Client: The target is a DUF3221 domain-containing protein from Bacillaceae: MFMLTGCSFSQGEAIESIKGEIEKVDAEDHSVLVGCSDDMHLKKEDKDNLIQYLCTVNVSEETSVINEKTGERLSFSNLNVGQLVKVMLTRPQEVNKNQETRVMTAKEIIAY

The starting minibinder is: SEEEIDRIADKIMAHIREIAKEKDYNRKLAMLKELVRKVAPGLSEEAVEELAKLIVRFMREPPLVTDQALAQLRLTIKVFLRREAAKQQ

Folding the sequences together gives this model.
Amino acid sequence: MFMLTGCSFSQGEAIESIKGEIEKVDAEDHSVLVGCSDDMHLKKEDKDNLIQYLCTVNVSEETSVINEKTGERLSFSNLNVGQLVKVMLTRPQEVNKNQETRVMTAKEIIAY
Amino acid sequence: SEEEIDRIADKIMAHIREIAKEKDYNRKLAMLKELVRKVAPGLSEEAVEELAKLIVRFMREPPLVTDQALAQLRLTIKVFLRREAAKQQ
């Protein structure tokens, strides 16, 4: 009865969305860097030092981009640095301090 | 104001490469504190030191050369400044 302990839930805590500001737009890669620290499960010491983490959000041709206030459909070219966005991910995934886990594809982007 | 925070962050980022060349920790920290005082004169000395130390921490991490690392530093500076501005309420 003791061998089940320490078996990690290998499925860590997956997230389905992030919400943050766009810090960079990469037109060549069709991606945006979005602050995602608030959606990560950071330890208190990491939160206290104010270090921020960015998520690379790939915007595909299937990605729906919507203006929250008007309901208007937008395109990738309407995404700008400084915009607050909510990004719904194509698949739930764990997001942590490892840079590789901070790469995702958007199913939907809501621009506020 | 967010515009002022962006301006301050950009001014700090413009000097990061030059300051990173300094290898002595105490001199590097002093350079950063002087820069922060100059570009953000409304910060207390405690806040100046706290921000300078935060920036030095990024410079010790290898490497501060990628666009993502620089964007991460810039955002960290902005979040710090927003927190300090909120104390003015």
């Amino acid at each position: 009865m003791f061998m089940l302990t320490g078996c990690s839930f290998s499925q860590g805590e997956a997230i389905e969305s992030i919400k943050g500001e766009i810090e960079k737009v990469d037109a060549e890669d069709h991606s945006v860097l979005v602050g995602c620290s608030d959606d990560m499960h950071l330890k208190k010491e990491d939160k206290d030092n104010l270090i921020q983490y960015l998520c690379t959000v790939n915007v595909s041709e299937e990605t729906s981009v919507i203006n929250e206030k008007t309901g208007e459909r937008l395109s990738f070219s309407n995404l700008n640095v400084g915009q607050l966005v909510k990004v719904m991910l194509t698949r739930p995934q764990e997001v942590n301090k490892n840079q590789e886990t901070r790469v995702m594809t958007a199913k939907e982007i809501i621009a506020y | 104001s967010e515009e002022e925070i962006d301006r301050i962050a950009d001014k700090i980022m413009a000097h990061i490469r030059e300051i990173a060349k300094e290898k002595d920790y105490n001199r590097k920290l002093a350079m950063l504190k002087e820069l922060v005082r100059k570009v953000a004169p409304g910060l207390s000395e405690e806040a100046v030191e706290e921000l300078a130390k935060l920036i030095v921490r990024f410079m010790r991490e290898p490497p501060l050369v990628t666009d993502q690392a620089l964007a991460q530093l810039r955002l960290t500076i902005k979040v710090f400044l927003r927190r300090e501005a909120a104390k003015q309420q």

Consultant: Every structure and outcome here is computed, not measured.

Client: The first step is V79K. True or false: it binds about as well as the starting design, our template?

Consultant: False; it is predicted to bind worse. Binder Val79, in helix 4, rests against target Gln52, and the lysine variant has no reliable placement. A long, charged side chain may suit that spot poorly.

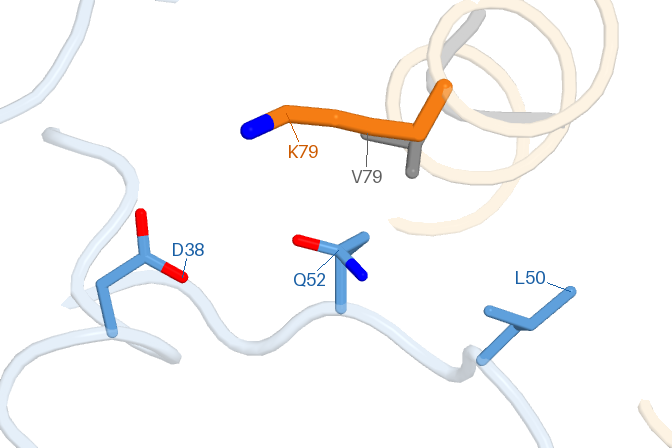
V79K, with the old side chain gray, the new one orange, and target Asp38, Leu50 and Gln52 blue. Each close-up shows one of several predicted models, with close polar atoms joined by dashes; the text goes by what most predictions agree on, which may be fewer bonds.

Client: Is K38E likely to make the binder stickier?

Consultant: No, predicted binding is about the same. Neither residue at this helix 2 position keeps contact with the target, which probably explains why reversing the charge matters little. The template stays.

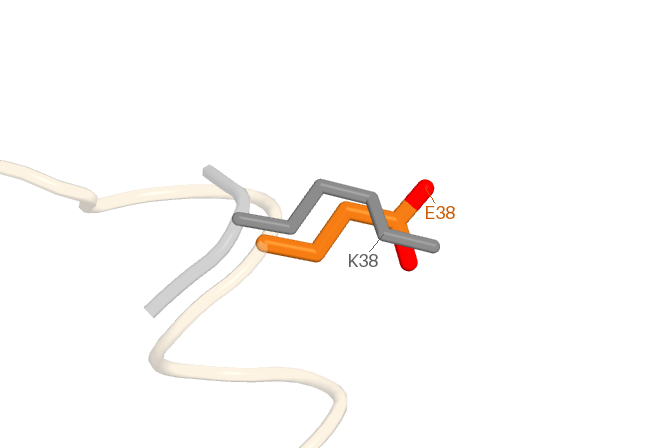
K38E, with no target residue near enough to draw.

Client: How do L54A and R82M together alter the interaction?

Consultant: They are predicted to diminish it. Binder Leu54, in helix 3, grazes target Asn49 and Ile51, while Arg82, in helix 4, forms a salt bridge with target Glu21. Methionine cannot supply that charge, but the variant's placement is uncertain and neither substitution can be blamed alone.

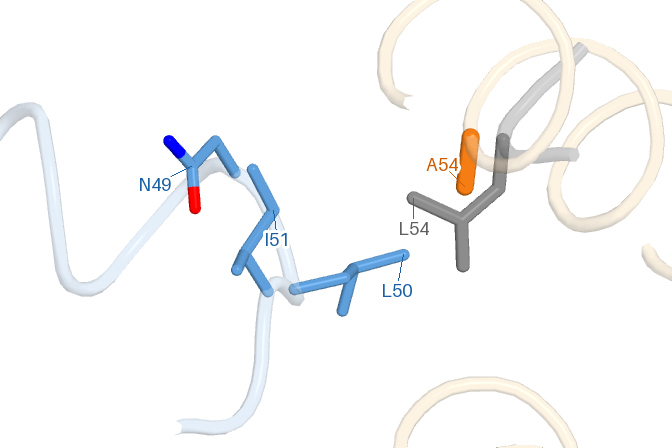
L54A, with target Asn49, Leu50 and Ile51.

Client: True or false: V79Q strengthens binding.

Consultant: False; modelled binding weakens. Glutamine still lies against target Gln52, and binder Leu75 even gains contact with target Leu54, so the contacts don't explain the loss. Val79 stays.

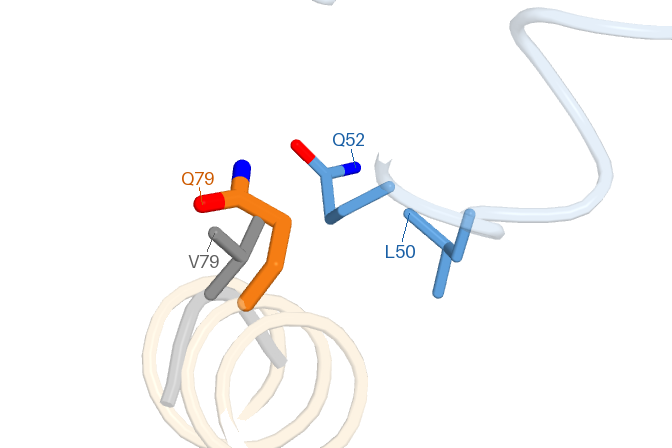
V79Q, with target Leu50 and Gln52.

Client: In short, what is the expected effect of Q72Y?

Consultant: It is expected to diminish binding greatly. Binder Gln72, in helix 4, hydrogen-bonds to the backbone of target Gln52 and nestles against that residue and target Leu54. With tyrosine, no dependable arrangement emerges. The bulky ring probably cannot reproduce the amide's fit.

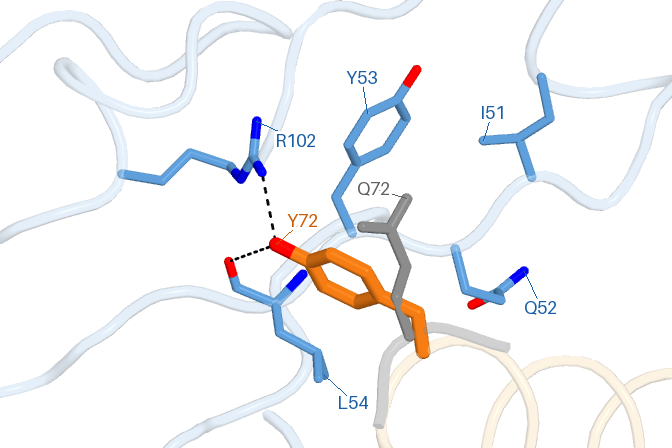
Q72Y, with target Gln52, Tyr53, Leu54 and Arg102.

Client: Should L75F bind worse than the template?

Consultant: No, it is predicted to bind better. Binder Leu75, in helix 4, touches target Glu23 and Gln52; phenylalanine keeps both and reaches target Gly35 and Leu54. The broad ring plausibly covers surface left open by glycine's lack of a side chain. In helix 3, binder Leu54 now settles against target Leu50 and Ile51, and binder Arg57 hydrogen-bonds to the backbone of target Asn49. This becomes the template.

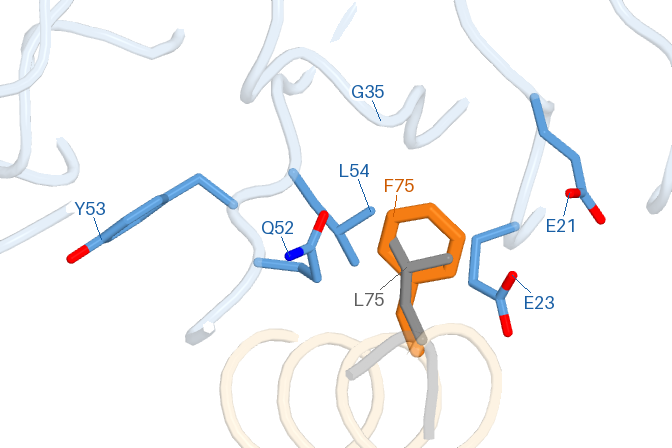
L75F, with target Glu23, Gly35, Gln52 and Leu54.

Client: Claim: adding V79K to this template leaves binding about equal. True or false?

Consultant: False; computed binding is worse. Lysine keeps valine's contact with target Gln52, and binder Phe75 gains target Glu21. However, binder Leu54 loses target Ile51 and binder Arg57 loses its backbone hydrogen bond, suggesting a looser hold by helix 3.

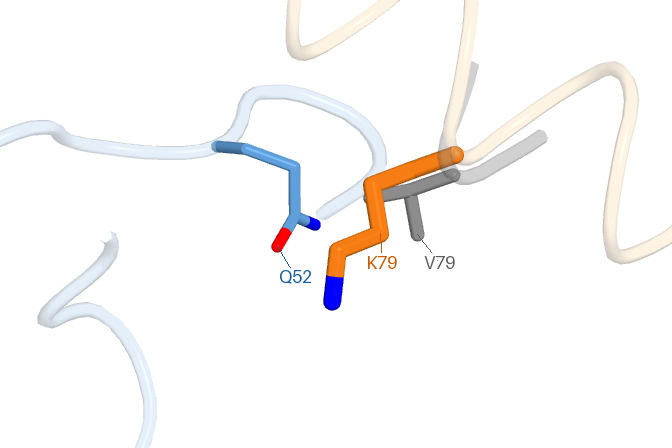
V79K, with target Gln52.

Client: Are E50F and L54Y together likely to make it stickier?

Consultant: No, it is predicted to be far less sticky. In helix 3, binder Glu50 only brushes target Leu50, while binder Leu54 sits against target Leu50 and Ile51. The variant cannot be placed with confidence. Two large rings may crowd this target loop, though their effects cannot be separated.

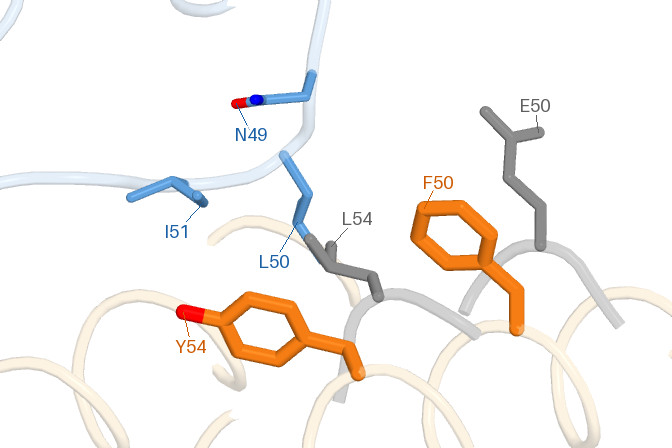
L54Y and E50F, with target Asn49, Leu50 and Ile51.

Client: State how E61Q with Q68R alters the interaction.

Consultant: The modelled interaction is enhanced. In helix 3, binder Glu61 has no lasting contact, whereas Gln61 grazes target Ile51. In helix 4, Arg68 stays against target Gln99 but loses glutamine's hydrogen bond to it. Binder Phe75 also gains target Tyr53. Neither substitution earns sole credit, and both enter the template.

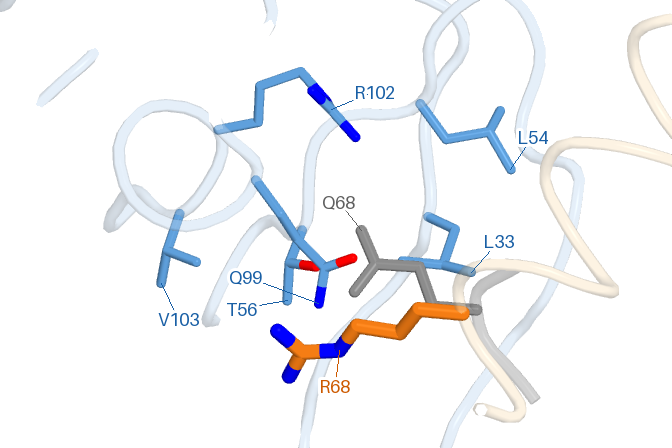
Q68R, with target Leu54, Thr56 and Gln99.

Client: True or false: A30E strengthens binding.

Consultant: False; predicted binding is essentially unchanged. Neither alanine nor glutamate at this helix 2 site steadily engages the target. Elsewhere, binder Arg68 gains a hydrogen bond to target Thr56, and binder Phae75 loses target Tyr53. The substitution is not kept.

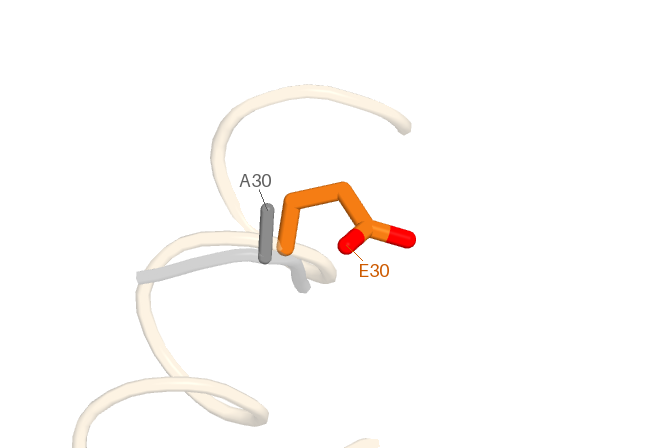
A30E, with no target residue close enough to show.

Client: What is the expected effect of F75G with R82K?

Consultant: Binding is expected to fall sharply. Binder Phe75 covers target Glu23, Gly35, Gln52, Tyr53 and Leu54; glycine merely skims Glu23 and Gln52. Binder Arg82 pairs with target Glu21 and Glu23, lysine with Glu21 alone. The binder shifts, losing helix 3 contacts with target Asn49 and Leu50 and bringing its Asp6 near the like-charged target Glu21. Losing the ring is a plausible cause, but R82K may contribute.

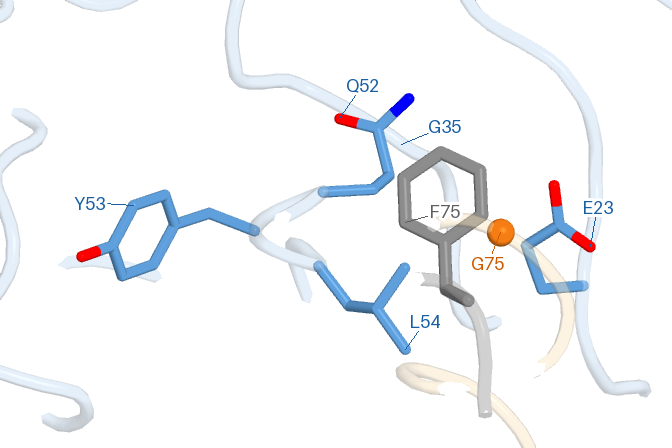
F75G, with target Glu23, Gly35, Gln52, Tyr53 and Leu54.

Client: Should R68H bind worse than the template?

Consultant: No, it is predicted to bind better. Histidine keeps arginine's contact with target Gln99 and adds target Leu54. Binder Gln72 gains packing against target Gln52 and Leu54, and binder Arg74 forms a salt bridge with target Glu23, although binder Phe75 loses target Tyr53. The compact ring may let helix 4 sit more snugly. His68 joins the template.

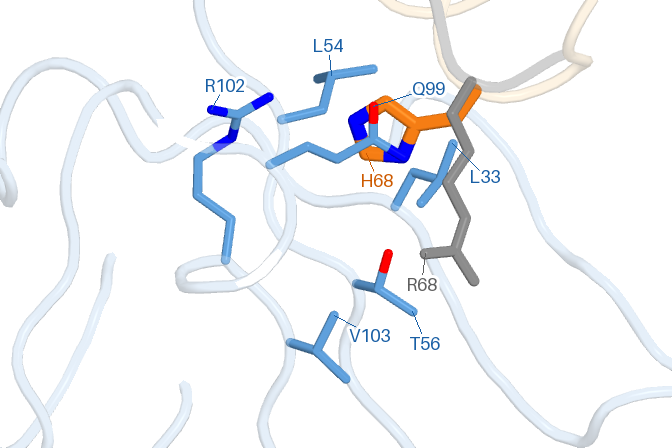
R68H, with target Leu54, Thr56 and Gln99.

Client: Claim: this template binds about equally with or without A30E. True or false?

Consultant: True, as modelled. Binder position 30 again has no steady partner on the target with either side chain, and alanine stays.

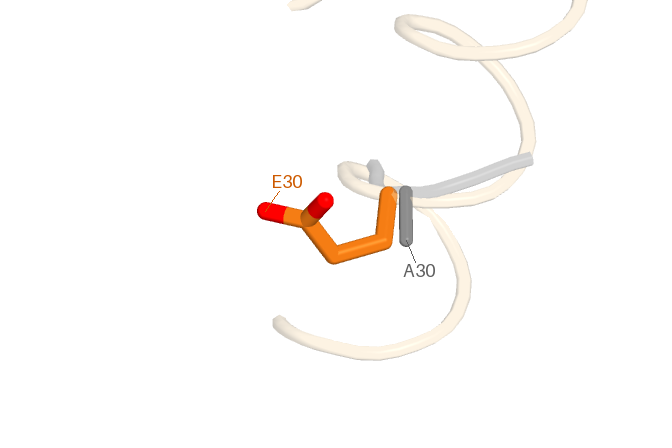
A30E, with no target residue within drawing range.

Client: Are N26D and H68R likely to make the binder stickier?

Consultant: No, it is expected to be less sticky. Binder position 26, in helix 2, makes no lasting contact either way. Arg68 only brushes target Thr56, Gln99 and Val103, where histidine rests on target Leu54 and Gln99. Binder Gln72 loses target Leu54 and a hydrogen bond to target Arg102, and binder Arg74 loses its salt bridge. Since R68H alone helps, its reversal is the likely cause.

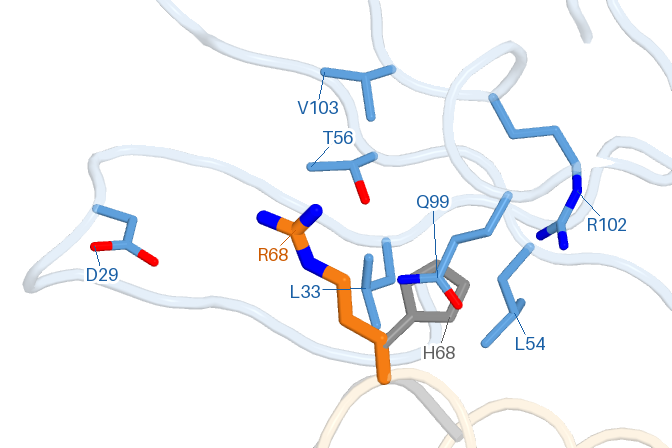
H68R, with target Leu54, Thr56, Gln99 and Val103.

Client: How does V79K alter the interaction on the current template?

Consultant: The predicted interaction is diminished. Both side chains meet target Gln52, so the contacts offer no explanation. With lysine and glutamine both faring worse, the site seems to prefer a compact, nonpolar residue over a long, polar one.

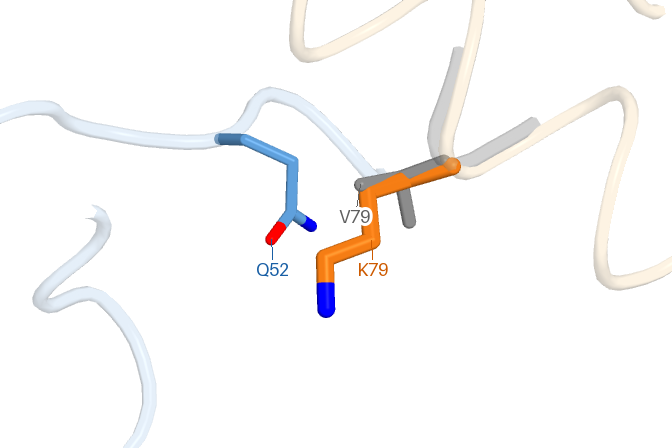
V79K, beside target Gln52.

Client: True or false: L54T with F75W strengthens binding.

Consultant: False; computed binding is essentially unchanged. Tryptophan covers the same target residues as phenylalanine, while threonine keeps target Leu50 but loses Ile51. Binder Glu50 and Arg57 pick up contacts on that loop, and binder His68 hydrogen-bonds to target Thr56. Meanwhile, binder Gln72 loses packing and binder Lys78 loses a salt bridge to target Glu21. Gains and losses may cancel, and the template stays.

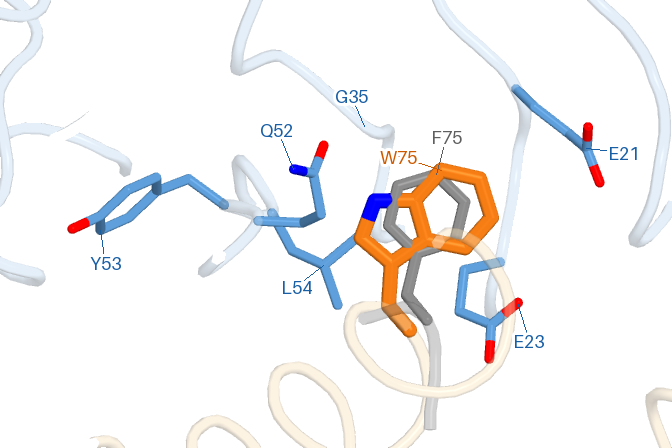
F75W, with target Glu21, Glu23, Gly35, Gln52 and Leu54.

Client: Briefly, what should A47G do?

Consultant: It is expected to have little effect. Neither residue at this helix 3 position holds a target contact. Glycine can destabilize helices, but no binding penalty is predicted here. Ala47 stays.

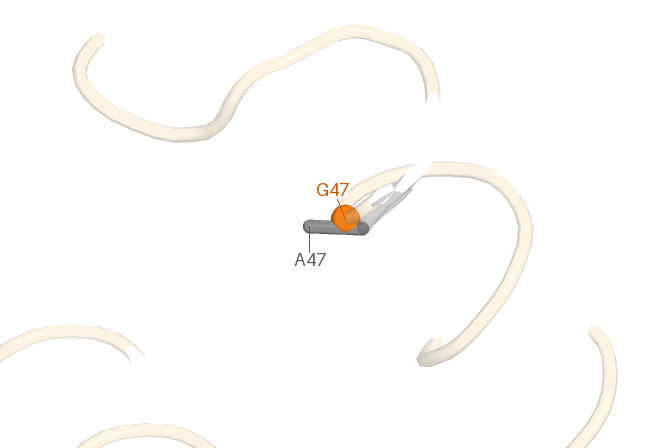
A47G, with no target residue near enough to appear.

Client: Should D67E bind worse than the template?

Consultant: No, it is predicted to bind about the same. Either acidic side chain at this helix 4 position forms a salt bridge with target Lys24, so the extra length appears tolerated. Asp67 stays.

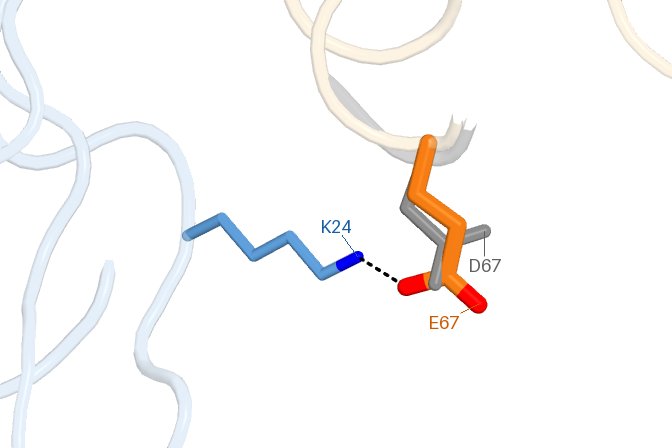
D67E, with target Lys24.

Client: Which design is best overall?

Consultant: The one carrying E61Q, Q68H and L75F. It is predicted to bind far better than the start, with a confidently modelled interface: SEEEIDRIADKIMAHIREIAKEKDYNRKLAMLKELVRKVAPGLSEEAVEELAKLIVRFMRQPPLVTDHALAQLRFTIKVFLRREAAKQQ

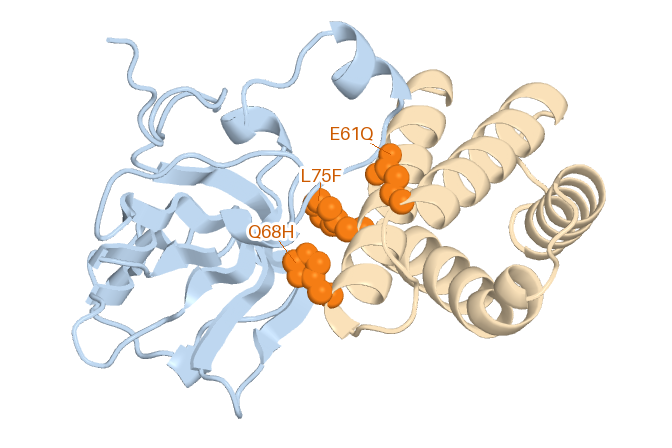
The final complex, with the target pale blue, the binder pale orange, and side chains that differ from the start as orange spheres.

Client: What does this target want from a binder?

Consultant: The predictions favor an interface carried by helix 4. Binder position 75 wants an aromatic ring spanning target Glu21, Glu23, Gly35, Gln52 and Leu54: phenylalanine improves on leucine, and tryptophan appears tolerated alongside L54T. Histidine suits position 68 better than arginine, resting on target Leu54 and Gln99. Binder Gln72 and Thr76 supply hydrogen bonds to the backbone of target Gln52, and compact Val79 packs against the same residue.

Complementary charges surround this patch. Binder Arg74, Lys78 and Arg82 meet the acidic pair of target Glu21 and Glu23, while an acid at binder position 67 meets target Lys24. From helix 3, binder Leu54 and Phe58 offer nonpolar surface to the target's Leu50 and Ile51 loop, and binder Arg57 bonds to the backbone of target Asn49.

The predictions argue against lysine or glutamine at 79, tyrosine at 72, and the pairs E50F with L54Y, L54A with R82M, and F75G with R82K. The substitutions at binder positions 30, 38 and 47, which lack steady target contacts, make little predicted difference.